Designing a nanobody against HypC/HupF

The target is the hydrogenase assembly chaperone HypC/HupF from Pseudomonadota: MCLAVPMQVLEVNGLIARCSALGELRDLNLVLLMHEDIRPGDHLVAHRGQALRRVSAQEAAESLALFEQMLVAPATALEQP

The starting nanobody, numbered sequentially along its chain: QVQLVETGGGLVQAGGSLRLSCAASGSTSSINNMGWFRQAPGKEREFVATIFFDDGSTYYADSVKGRFTISRDNGKNMVYLQMHSLKPEDTAIYYCAALWYDTSGGGQWIYYWGQGTQVTVSS

The two are predicted to dock like this:
Amino acid sequence: MCLAVPMQVLEVNGLIARCSALGELRDLNLVLLMHEDIRPGDHLVAHRGQALRRVSAQEAAESLALFEQMLVAPATALEQP
Amino acid sequence: QVQLVETGGGLVQAGGSLRLSCAASGSTSSINNMGWFRQAPGKEREFVATIFFDDGSTYYADSVKGRFTISRDNGKNMVYLQMHSLKPEDTAIYYCAALWYDTSGGGQWIYYWGQGTQVTVSS
Repeated sequence: MCLAVPMQVLEVNGLIARCSALGELRDLNLVLLMHEDIRPGDHLVAHRGQALRRVSAQEAAESLALFEQMLVAPATALEQP
Repeated sequence: QVQLVETGGGLVQAGGSLRLSCAASGSTSSINNMGWFRQAPGKEREFVATIFFDDGSTYYADSVKGRFTISRDNGKNMVYLQMHSLKPEDTAIYYCAALWYDTSGGGQWIYYWGQGTQVTVSS
């Protein structure tokens, strides 16, 4: 799937953020964002366990809404970019 | 253990180009991604670009998108940072980094850093 599901930071310990997405807990490495002040409540997108970018709450809500629309659409493969 | 050696730094005029190289040697089979970070005097080290070894995907800091390109030699542990349209604010020590996730002992991220190569962009 090409659509990244945003993850919300619950706590930060050094370069590790414990995050929540779709009811599951995941730890993300923050080294690519080491120059930013990542805090609980922030939303992140990630690849292979590393956070790539902080996104706004609005962007996160829009991405989640789009993902949820794909889950309720007629059964077809998710579109590739 | 992994050793990283950066080359290609130097002095360049604004608007110019440079290509940085990073060679990784040692126990390199478990590298998750390699990339570049930079640190200007008096500032915190910041991310520049990374390339993931599993699928070749790349990601860039917003400040360098469209000007810098990270690439990797297929089958080698060499990564490159091609820099174009350089600006004085790109002046920094550029560090190569390699990251891996070590599953022994319950899992942890391991970071390897090079010693850095200086890039100076004059106006």

All structures and binding effects here are computed rather than observed.

Problem. Binder D54, in CDR2, lies against target R48 and forms a salt bridge with it. Where does D54N land relative to the starting design?

Solution. Far below it in predicted binding. N54 still touches R48, but the salt bridge is gone, as is the hydrogen bond from binder N33 to target Q50. The negative charge probably matters, so D54 stays.

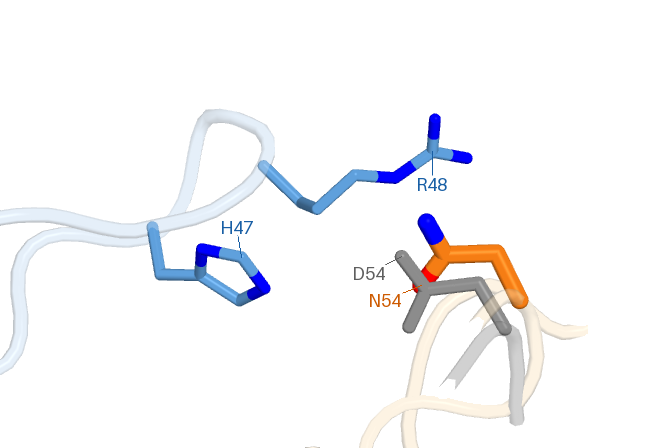
D54N near target H47 and R48, with the old side chain gray, the new one orange and target residues blue. Each close-up shows one of several predicted models, with close polar atoms joined by dashes; some don't hold up in repeat predictions, and the text doesn't count them.

Problem. Binder N33, in CDR1, hydrogen-bonds to target Q50. How does N33S affect affinity?

Solution. Predicted affinity increases. Serine keeps the bond, binder N32 adds another to Q50, and binder D55 gains a hydrogen bond to target H47 and a salt bridge with R48. The shorter side chain may let both loops settle closer. This candidate becomes the running best.

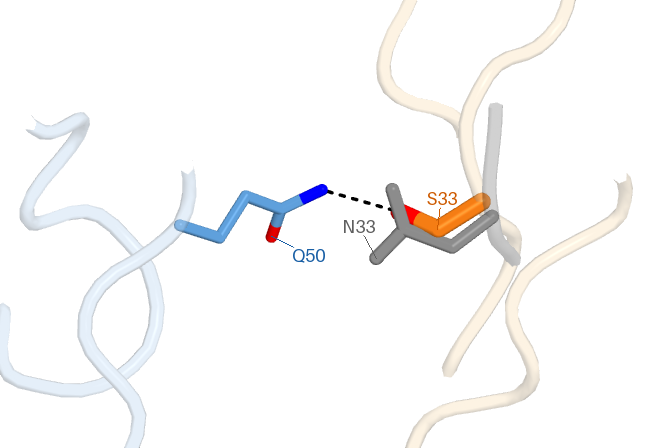
N33S beside target Q50.

Problem. Binder Y59, in CDR2, rests on target L52. Would Y59H bind better or worse than the running best?

Solution. About the same, by prediction. Histidine touches target L52 and R53 and hydrogen-bonds to the L52 backbone, while binder D55 loses its salt bridge. Gains and losses may cancel, and Y59 stays.

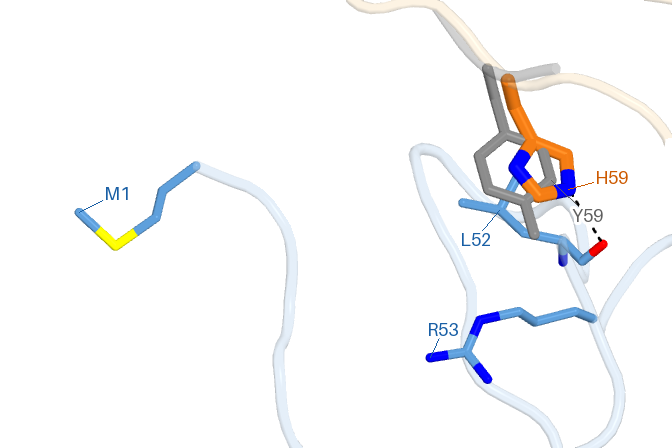
Y59H with target M1, L52 and R53.

Problem. Binder F52, in CDR2, sits against target H47, R48, Q50 and L52. Where does F52N land?

Solution. Far below the running best in predicted binding, with no reliable placement on the target. A small amide probably cannot replace the broad face of the phenyl ring.

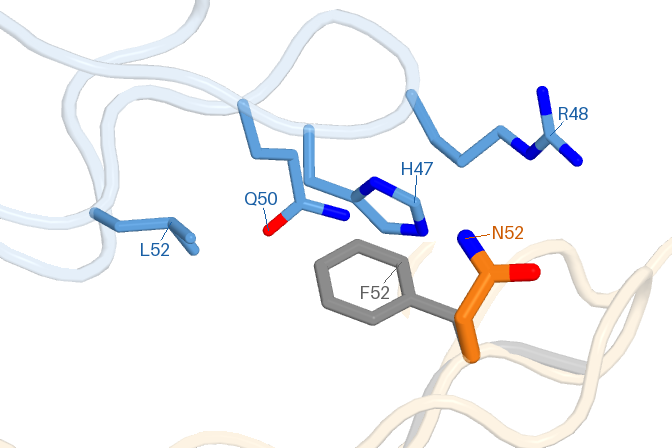
F52N, laid onto the earlier design's pose, with target H47, R48, Q50 and L52.

Problem. Binder T103, in CDR3, makes no lasting contact with the target. What does T103R do to affinity?

Solution. Nothing discernible in the prediction. Arginine finds no steady partner either, so its charge apparently has little to act on. T103 stays.

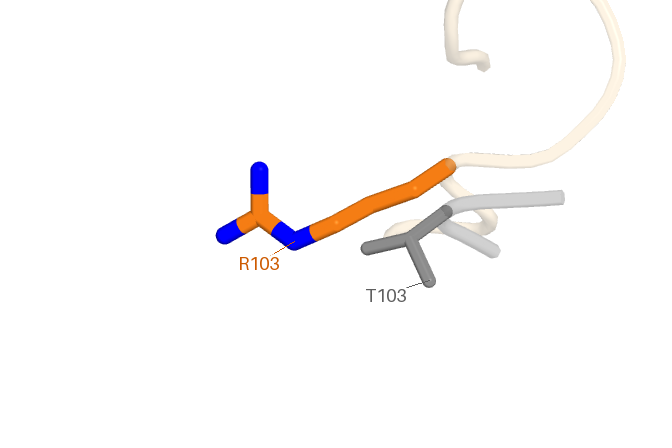
T103R, with no target residue close enough to draw.

Problem. Return to binder Y59, lying on target L52. Would Y59V bind better or worse?

Solution. Far worse than the running best, the prediction says. Valine still touches L52, and binder D54 gains a hydrogen bond to target H47, but binder S57 loses its own to H47 and D55 loses its salt bridge with R48. A short, branched side chain may support this loop less well than a flat ring.

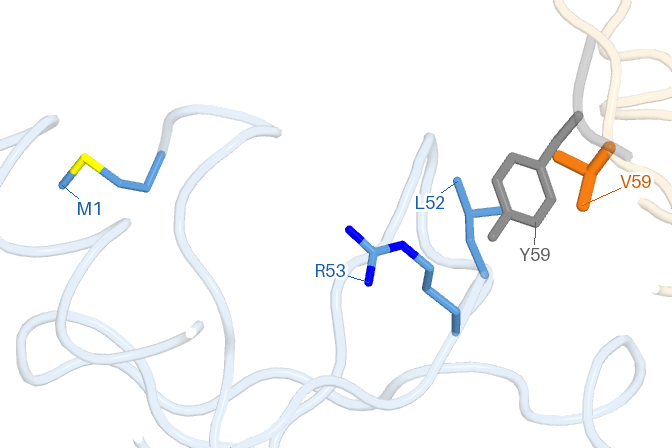
Y59V with target M1, L52 and R53.

Problem. Binder T50, in CDR2, touches target L32. Where does T50I land?

Solution. Its predicted binding falls far below the running best. Isoleucine keeps the contact, but binder N32 and S33 lose their hydrogen bonds to target Q50, and binder L99 leaves target V31. Although isoleucine seems a natural partner for leucine, its extra bulk may displace the neighbouring loops.

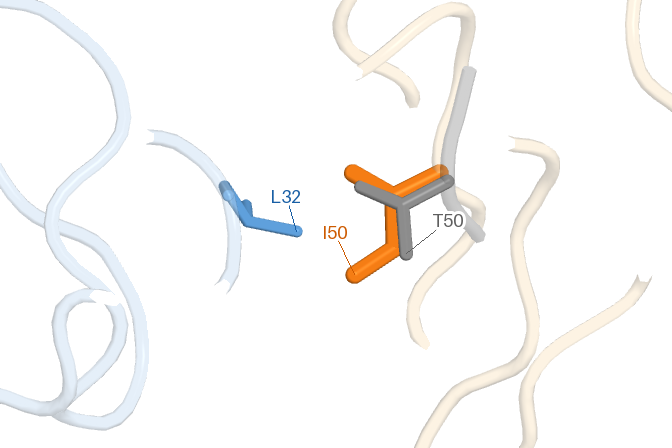
T50I beside target L32.

Problem. Consider binder F52 again, amid target H47, R48, Q50 and L52. How does F52L affect affinity?

Solution. Predicted affinity drops sharply, and no dependable bound arrangement emerges. Leucine is hydrophobic too, which suggests that the ring's size and shape matter as well.

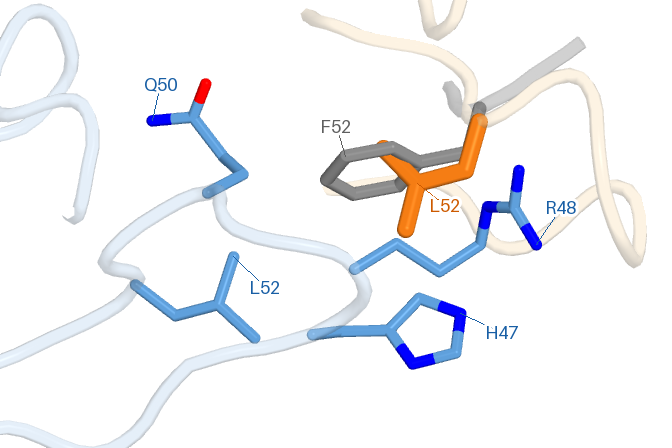
F52L with target H47, R48, Q50 and L52.

Problem. Y59F removes the hydroxyl from the binder ring that rests on target L52. Would it bind better or worse?

Solution. Neither: predicted binding is about level. Phenylalanine lies against target L52 and H47, so the ring seems to count for more than the hydroxyl. The running best keeps Y59.

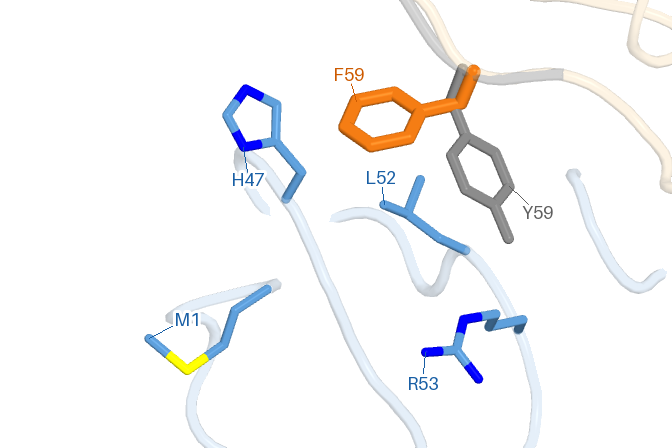
Y59F with target M1, H47, L52 and R53.

Problem. Binder F52 touches target H47, R48, Q50 and L52, and binder Y59 shares that L52. Where does F52W+Y59G land?

Solution. Far below the running best in predicted binding, and its position on the target is uncertain. Tryptophan may crowd the site, or glycine may remove a needed ring. This candidate cannot separate the two effects.

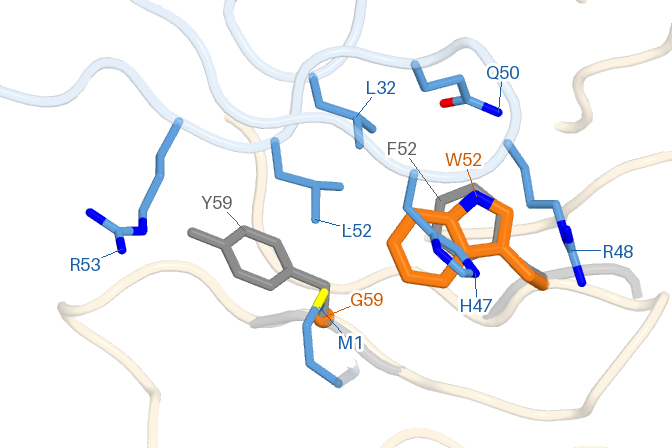
F52W+Y59G, laid onto the earlier design's pose, with target M1, L32, H47, R48, Q50, L52 and R53.

Problem. Binder F53, in CDR2, has no steady contact with the target. What does F53W do to affinity?

Solution. Computed affinity rises. Tryptophan makes no steady contact either, but binder N32 gains a hydrogen bond to the backbone of target R48. Any benefit is probably indirect, perhaps through the positioning of CDR1. F53W joins N33S in the running best.

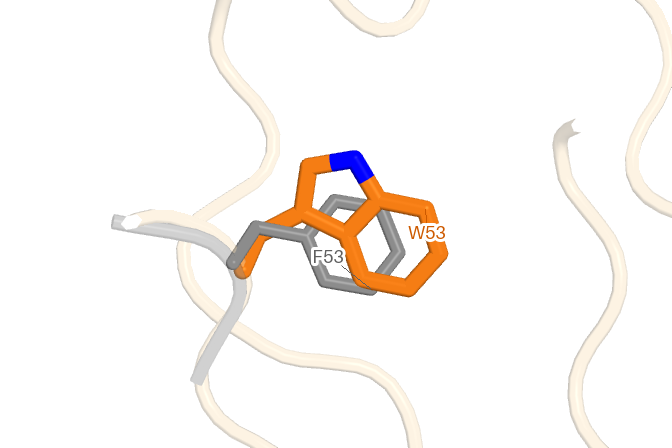
F53W, with no target residue near enough to draw.

Problem. In this background, binder Y59 touches target L52 and R53. Would Y59H now bind better or worse?

Solution. Again neither, by prediction. Histidine keeps the L52 contact and hydrogen-bonds to its backbone, but does not hold on to R53. One flat ring appears to serve about as well as another, and Y59 stays.

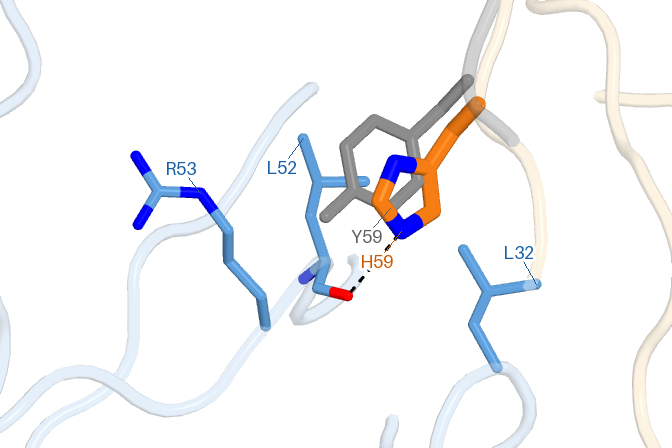
Y59H with target L32, L52 and R53.

Problem. Binder S33 hydrogen-bonds to target Q50. Where does S33K land?

Solution. Far below the running best in predicted binding, with no trustworthy model of the complex. Lysine is long and charged, and since serine also outdid asparagine, space here is probably tight.

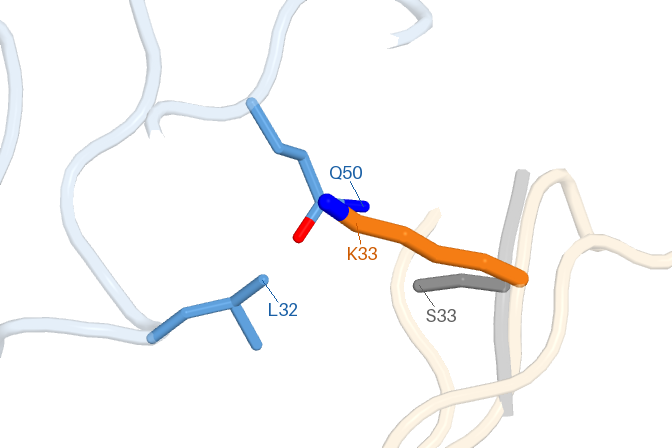
S33K, laid onto the earlier design's pose, with target L32 and Q50.

Problem. Binder Y111, in CDR3, covers target L15, N29 and V31 and hydrogen-bonds to N29. How does Y111I affect affinity?

Solution. Predicted affinity decreases. Isoleucine touches only V31, and a new contact between binder W113 and target M34 evidently does not compensate. Tyrosine probably suits this mixed patch by offering both a broad ring and a polar group.

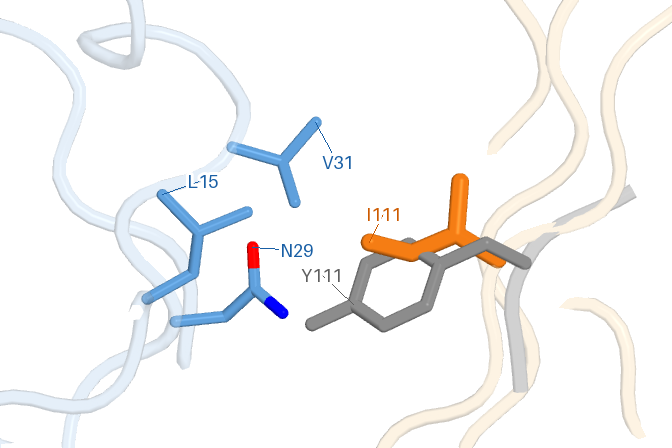
Y111I with target L15, N29 and V31.

Problem. F52G removes the binder side chain that meets target H47, R48, Q50 and L52. Would it bind better or worse?

Solution. Far worse, according to the prediction, which yields no convincing docked structure. Glycine presumably leaves a gap and loosens the loop. As with asparagine and leucine, the missing ring is the likely cause.

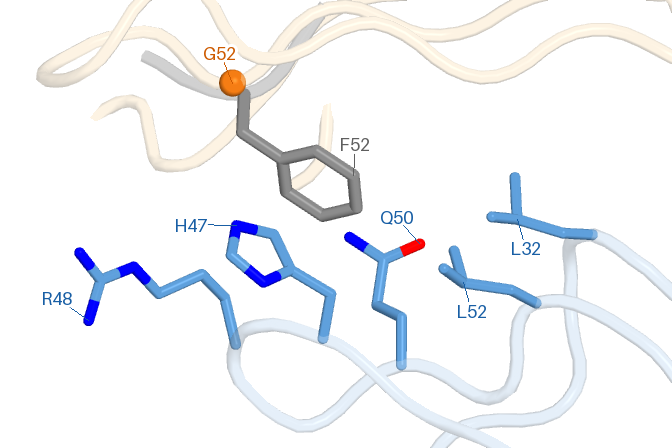
F52G, laid onto the earlier design's pose, with target L32, H47, R48, Q50 and L52.

Problem. Binder T28, in CDR1, has no lasting target contact, while binder L99, in CDR3, touches target V31 and Q50. Where does T28I+L99F land?

Solution. Above the running best in predicted binding, so both mutations are kept. I28 has no lasting contact either, and F99 touches V31 but not Q50. These contacts do not explain the gain, and neither mutation can be credited alone.

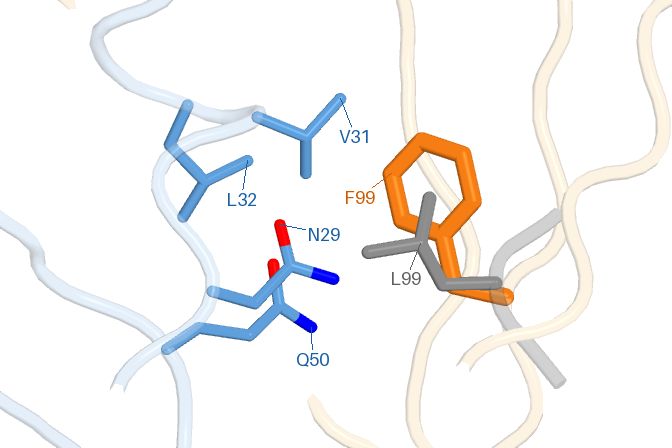
The L99F mutation with target N29, V31, L32 and Q50.

The best design overall carries T28I+N33S+F53W+L99F. It is predicted to bind far better than the start, through a confidently modelled interface.

Its sequence: QVQLVETGGGLVQAGGSLRLSCAASGSISSINSMGWFRQAPGKEREFVATIFWDDGSTYYADSVKGRFTISRDNGKNMVYLQMHSLKPEDTAIYYCAAFWYDTSGGGQWIYYWGQGTQVTVSS

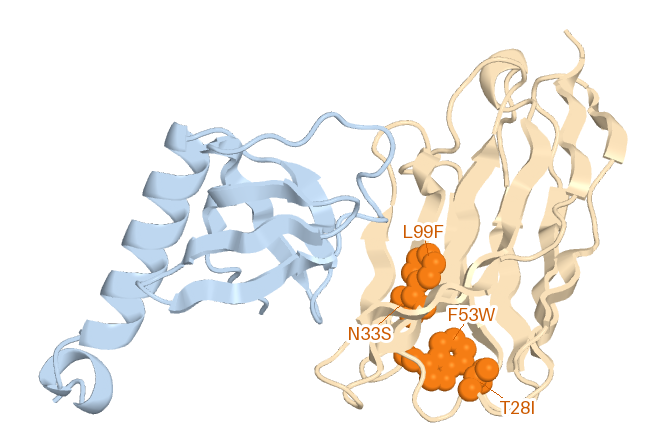
The whole final complex, target pale blue and binder pale orange, with side chains that differ from the start as orange spheres.

What does this target want from a binder? Around target H47, R48, Q50 and L52, the predictions favor phenylalanine at binder position 52 and a flat ring at 59, whether tyrosine, phenylalanine or histidine. They favor a negative charge at binder 54 facing target R48, where D55 forms a second salt bridge, and a small serine at binder 33 that joins N32 in hydrogen-bonding to target Q50. Tryptophan at binder 53 seems to help indirectly.

Across target L15, N29, V31, L32 and M34, the predictions favor tyrosine at binder 111 and threonine at 50. Binder F37, F47, W109 and W113 also lie on this surface, though their roles are untested, and F99 is supported only together with I28.

The predictions argue against removing the ring at binder 52, 59 or 111, neutralizing D54, or putting bulkier side chains at 33 or 50. They show nothing to gain from arginine at 103.